Scientist: The target is DNA polymerase III subunit beta from Ignavibacteria, possibly just one domain: MKNNLANKIAEHRKELPFMQKEFDVDRIELFGSYLRKEQNSKSDLNLLVTFKKLPRLFKFLRLEKCLSDILKIKVDLVPKDSIKPTLRNQILNHTLRV

The starting binder is an antibody Fv: VH: QVQLQESGPGLVKPSETLSLTCTVSGGSIDDDEYYWGWIRQPPGKGLEWIGSISDKESPDYNPSLKSRVTISVDTSKNQFSLKMNSMTAADTAVYYCARESESIIEGEGIRMVSFFDYWGQGTLVTVSS VL: QSALTQPPSVSGAPGQRVAISCTGSSANIGAGVDVHWYQQLPRTAPKLLIYGNDERASGVPDRFSGSQSGTSASLVITGLQPEDEADYFCQSVDLSRESYVFGTGTKVTVL

Where do they meet?

Colleague: Around the target's loop residue Arg56, a helix bearing Leu57, Phe58, Phe60, Leu61, Arg62 and Lys65, and a hydrophobic patch including Phe31, Val78 and Pro79. Binder residues carry H: or L: for heavy or light, target residues have no prefix, and numbering is sequential along each chain. All structures and binding outcomes here are computed, without experimental support.

Scientist: H:Tyr35 rests against Arg56, while L:Glu98 touches Phe58 and salt-bridges Arg62. Could H:Tyr35Ser/L:Glu98Asp boost binding?

Colleague: No, predicted binding stays level, so the start remains the running best. Serine only grazes Arg56, which trades its salt bridge with H:Glu100 for one with H:Glu57, perhaps compensating. Aspartate keeps the Arg62 bridge.

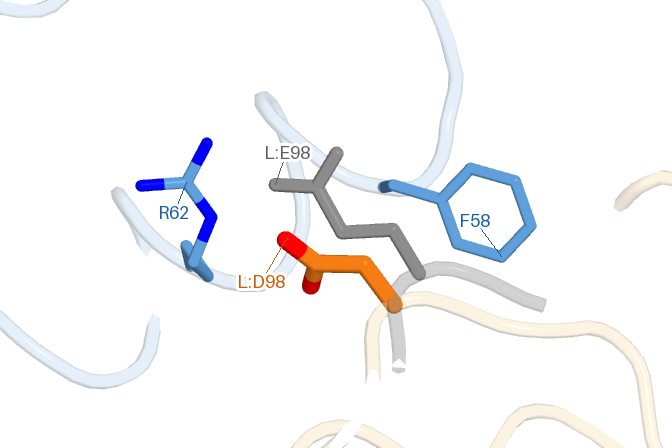
L:Glu98Asp beside Phe58 and Arg62, with the old side chain gray, the new one orange and target residues blue. These views use one predicted model apiece and draw its polar contacts as dashes; only those that persist from model to model count as bonds in the text.

Scientist: H:Ile104 skims Val78, Ser82, Ile83 and Leu87, and L:Leu95 contacts Leu61 and Lys65. True or false: H:Ile104Leu/L:Leu95Phe weakens predicted binding.

Colleague: True, it is predicted to be weaker. H:Leu104 reaches Leu87, and L:Phe95 exchanges Lys65 for Arg62. The ring may fit the helix poorly, but either mutation could be responsible.

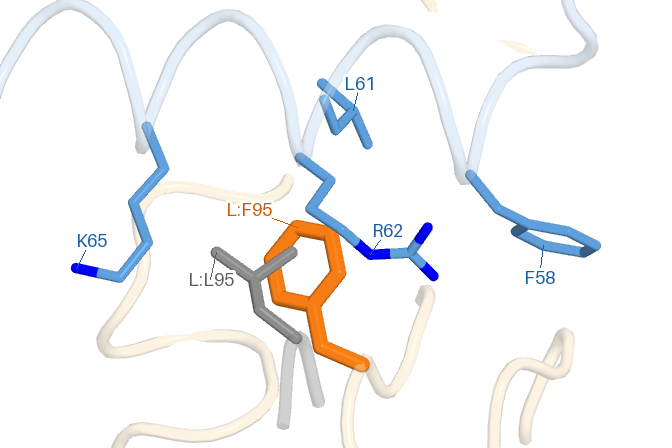
L:Leu95Phe with target Phe58, Leu61, Arg62 and Lys65.

Scientist: H:Gly109 lies near Asp44 and Asp76, and L:Val93 touches Phe58 and Leu61. Would H:Gly109Asp/L:Val93Ile compromise the hold?

Colleague: Unlikely; the modelled hold stays about the same. The aspartate bridges to Lys74, a gain possibly cancelled by repulsion from Asp44 and Asp76. Isoleucine keeps Phe58 but loses Leu61.

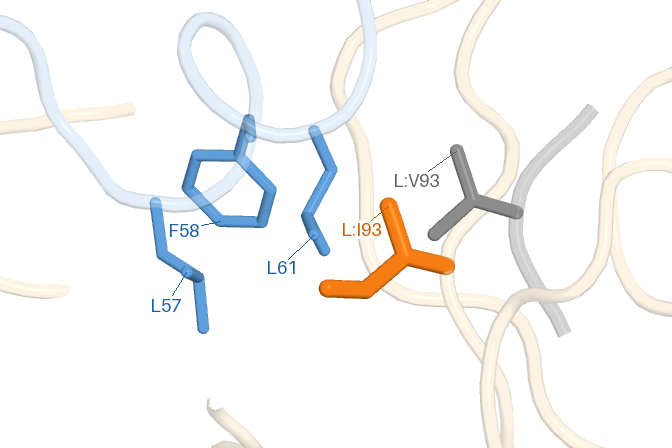
L:Val93Ile with target Leu57, Phe58 and Leu61.

Scientist: L:Glu98 meets Phe58 and Arg62, and L:Tyr100 covers Leu57 and Phe58. Does L:Glu98Asp/L:Tyr100His bind less or more tightly than the running best?

Colleague: More tightly, by prediction, and both mutations carry forward. Both residues touch Phe58, and aspartate retains the Arg62 bridge. Histidine leaves Leu57, where H:Glu102 now packs and hydrogen-bonds to the backbone, while H:Ile104 gains Pro79. The smaller ring may let the heavy chain settle closer, though its effect isn't isolated.

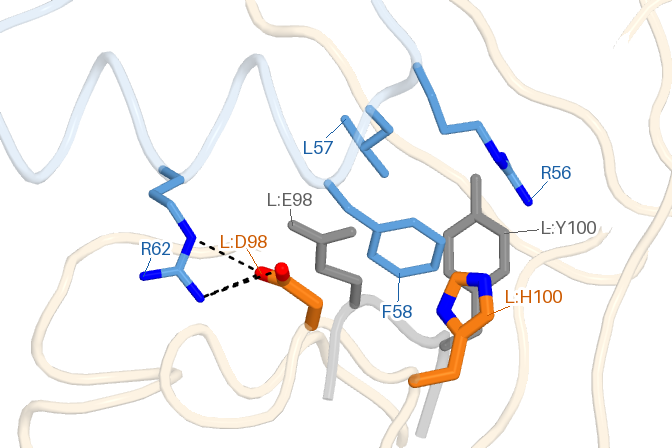
L:Glu98Asp/L:Tyr100His with target Arg56, Leu57, Phe58 and Arg62.

Scientist: H:Asp60 and H:Glu100 both salt-bridge Arg56, and the aspartate also touches Phe58. Could H:Asp60Tyr/H:Glu100Gln boost affinity?

Colleague: No, predicted affinity falls sharply. Tyrosine lies against Arg56 and Phe58, glutamine makes no lasting contact, and H:Glu102 loses Leu57. Packing apparently cannot replace the lost charge pairing.

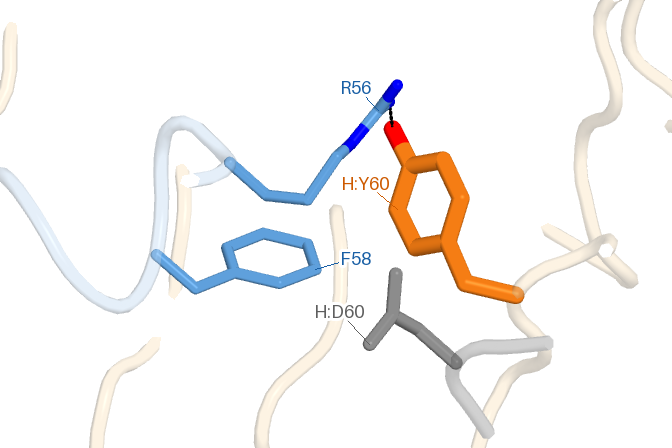
H:Asp60Tyr with target Arg56 and Phe58.

Scientist: H:Tyr35 leans on Arg56, and H:Asp60 pairs with its charge. True or false: H:Tyr35Ser/H:Asp60Glu makes a weaker predicted binder.

Colleague: True, computed binding weakens. Serine hydrogen-bonds to Arg56, but H:Glu60 touches it without a salt bridge, and H:Glu102 loses its own bridge. The acid's length may matter, although the serine confounds that reading.

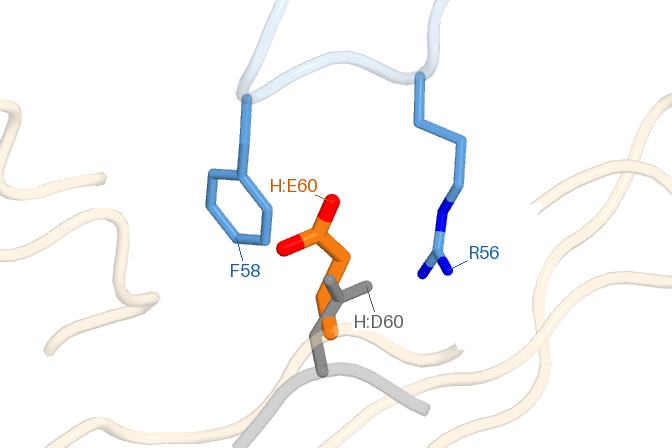
H:Asp60Glu with target Arg56 and Phe58.

Scientist: L:Ser26 just brushes Lys65. Would L:Ser26Glu compromise the hold?

Colleague: Unlikely; the expected hold is much the same. Glutamate finds no stable partner, probably being too peripheral. A backbone hydrogen bond from L:Leu95 to Arg62 disappears without evident cost.

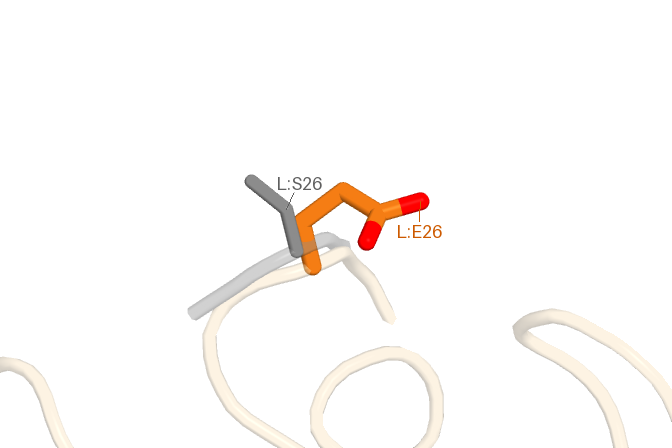
L:Ser26Glu, with no target residue near enough to draw.

Scientist: H:Ile104 now sits against Pro79 and Ser82, and L:Val33 against Leu61. Does H:Ile104Val/L:Val33Leu bind less or more tightly?

Colleague: Less tightly, in the prediction. Leucine keeps Leu61, but valine loses steady contact, and heavy-chain contacts rearrange at Leu57's expense. Valine may be too short, though the two mutations aren't separated.

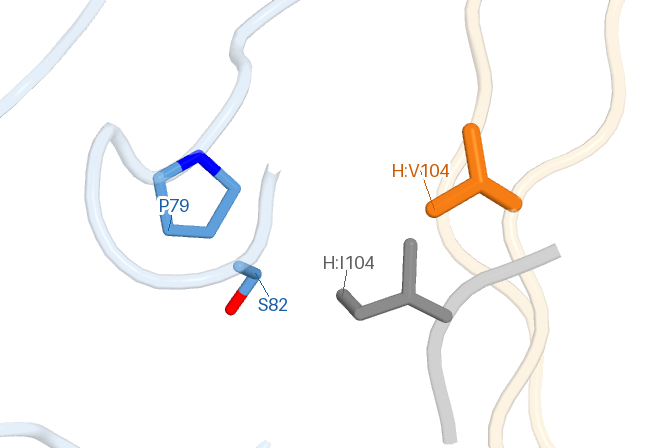
H:Ile104Val with target Pro79 and Ser82.

Scientist: Could H:Tyr35Phe, altering the ring against Arg56, boost binding?

Colleague: No, predicted binding stays level, so tyrosine remains. Phenylalanine still lies against Arg56, suggesting the hydroxyl is dispensable.

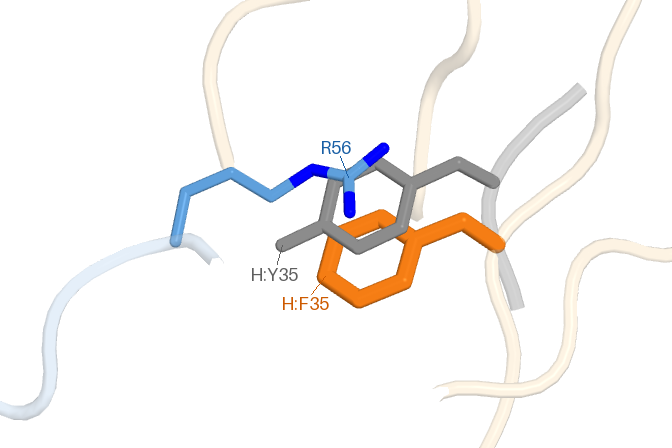
H:Tyr35Phe with target Arg56.

Scientist: True or false: H:Tyr35Ser alone, removing that ring from Arg56, weakens predicted binding.

Colleague: True, it is predicted to weaken. Serine hardly reaches Arg56, and H:Glu102 loses its links to Arg56 and Leu57. The ring may help position the arginine. The first variant tolerates serine, so the cost seems to depend on the surrounding residues.

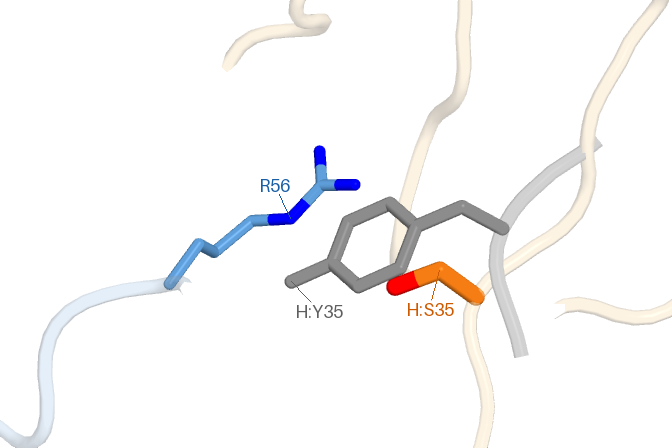
H:Tyr35Ser with target Arg56.

Scientist: L:Val93 nestles against Phe58 and Leu61. Would L:Val93Tyr compromise the hold?

Colleague: Yes, the modelled hold loosens. Tyrosine keeps both contacts, but L:Ala31 loses Lys65 and L:Asp98 loses Phe58. Its bulk probably displaces those neighbours.

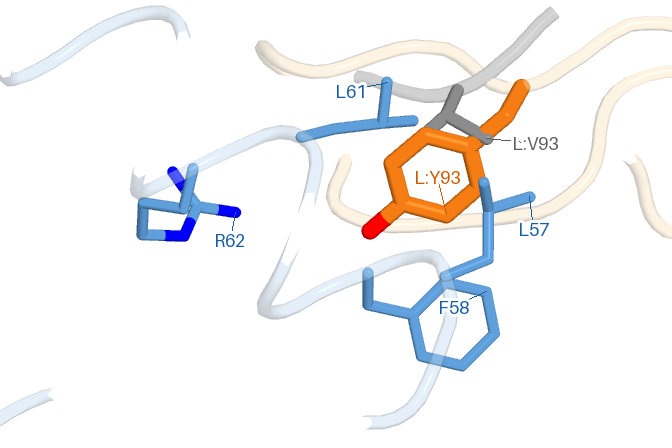
L:Val93Tyr with target Leu57, Phe58, Leu61 and Arg62.

Scientist: H:Met112 contacts Leu57 and Phe60, while L:Ser99 grazes Phe58. Does H:Met112Ile/L:Ser99Val bind less or more tightly than the running best?

Colleague: Far less tightly, by prediction. The binder cannot be placed reliably, so contacts offer no explanation. Branched isoleucine might not fit where flexible methionine does, but the valine could also be responsible.

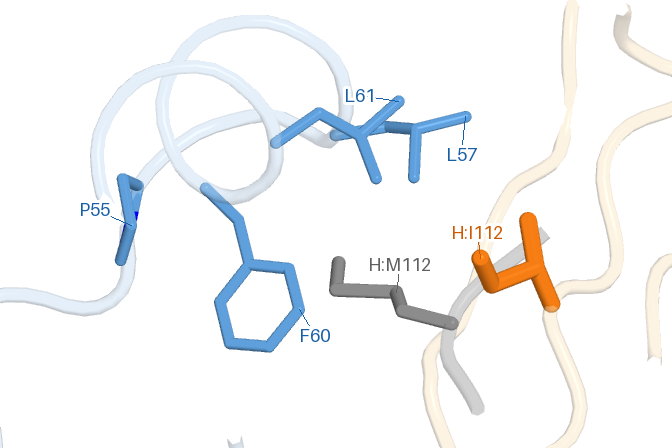
H:Met112Ile with target Pro55, Leu57, Phe60 and Leu61.

Scientist: L:Asp98 bridges to Arg62 and, like L:His100, touches Phe58. Could L:Asp98Asn/L:His100Tyr boost affinity?

Colleague: No, computed affinity drops steeply. Both still touch Phe58, but asparagine offers Arg62 only a hydrogen bond, and H:Glu102 loses Arg56 and Leu57. The missing charge and the restored larger ring may both contribute.

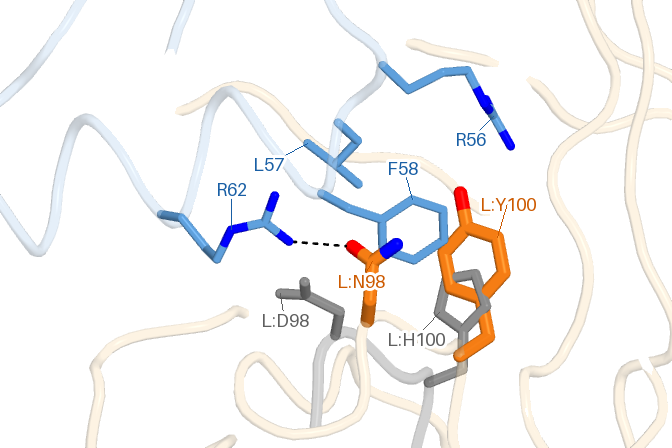
L:Asp98Asn/L:His100Tyr with target Arg56, Leu57, Phe58 and Arg62.

Scientist: True or false: L:Asp98Pro, replacing only that acid beside Phe58 and Arg62, weakens predicted binding.

Colleague: True, weaker binding is expected. Proline keeps Phe58 but forfeits the salt bridge, and other contacts with Arg62, Lys65 and Pro79 vanish. Lost charge is a plausible cause, as is a constrained backbone.

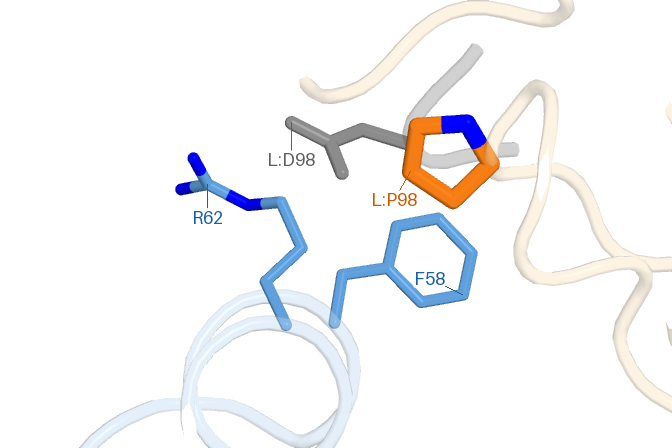
L:Asp98Pro with target Phe58 and Arg62.

Scientist: H:Glu102 salt-bridges Arg56, touches Leu57 and hydrogen-bonds to its backbone. Would H:Glu102Arg compromise the hold?

Colleague: Unlikely; the predicted hold tightens, making this the running best. Arginine keeps the Leu57 packing, and the pose shifts. Arg56 leaves H:Tyr35 and H:Glu100 and gains hydrogen bonds with H:Ser58 and the H:Pro59 backbone. H:Glu106 gains Leu87, while H:Ile104 loses Pro79. The benefit probably comes from this repositioning, since the arginine forms no salt bridge with the target.

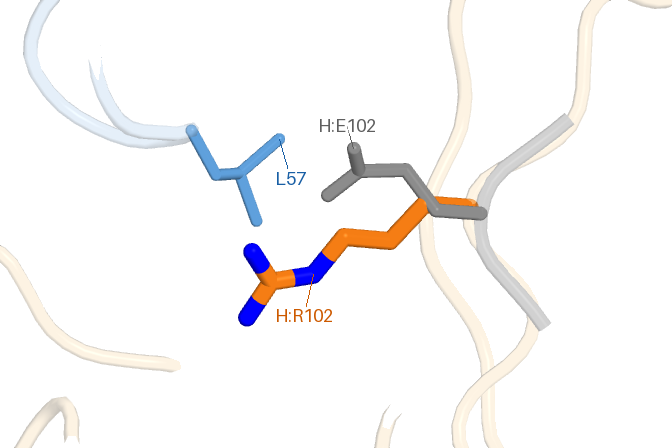
H:Glu102Arg with target Leu57, the old binder superimposed on the new pose.

Scientist: Which design is best overall?

Colleague: The one carrying H:Glu102Arg/L:Glu98Asp/L:Tyr100His. It is predicted to bind far better than the start, with moderate confidence in its interface. Its sequence is: VH: QVQLQESGPGLVKPSETLSLTCTVSGGSIDDDEYYWGWIRQPPGKGLEWIGSISDKESPDYNPSLKSRVTISVDTSKNQFSLKMNSMTAADTAVYYCARESRSIIEGEGIRMVSFFDYWGQGTLVTVSS VL: QSALTQPPSVSGAPGQRVAISCTGSSANIGAGVDVHWYQQLPRTAPKLLIYGNDERASGVPDRFSGSQSGTSASLVITGLQPEDEADYFCQSVDLSRDSHVFGTGTKVTVL

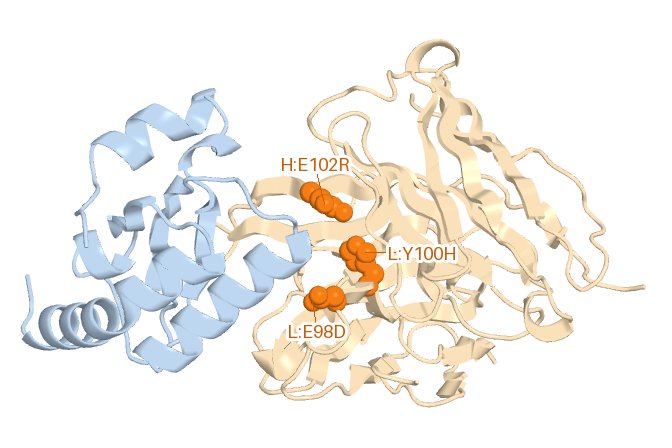
The whole final complex, with the target pale blue, the binder pale orange and side chains differing from the start as orange spheres.

Scientist: What does this target want from a binder?

Colleague: The predictions favor hydrophobic packing flanked by short acids. H:Trp49, L:Val93 and L:Leu95 cover the Phe58 and Leu61 face, H:Met112 meets Phe60 and Pro79, and H:Ile104 and H:Ile110 cover the Val78 patch. H:Asp60 pairs with Arg56, and L:Asp98 with Arg62. They also favor L:His100 alongside L:Asp98, and H:Arg102 against Leu57, so not every salt bridge needs preserving.

They disfavor a large ring replacing L:Val93, proline replacing L:Asp98 and, in the pose before the shift, H:Tyr35Ser alone. Paired mutations suggest, less certainly, avoiding replacement of H:Asp60 or H:Met112, shortening of H:Ile104 and a ring in place of L:Leu95. Extra acids at the rim bring no predicted gain.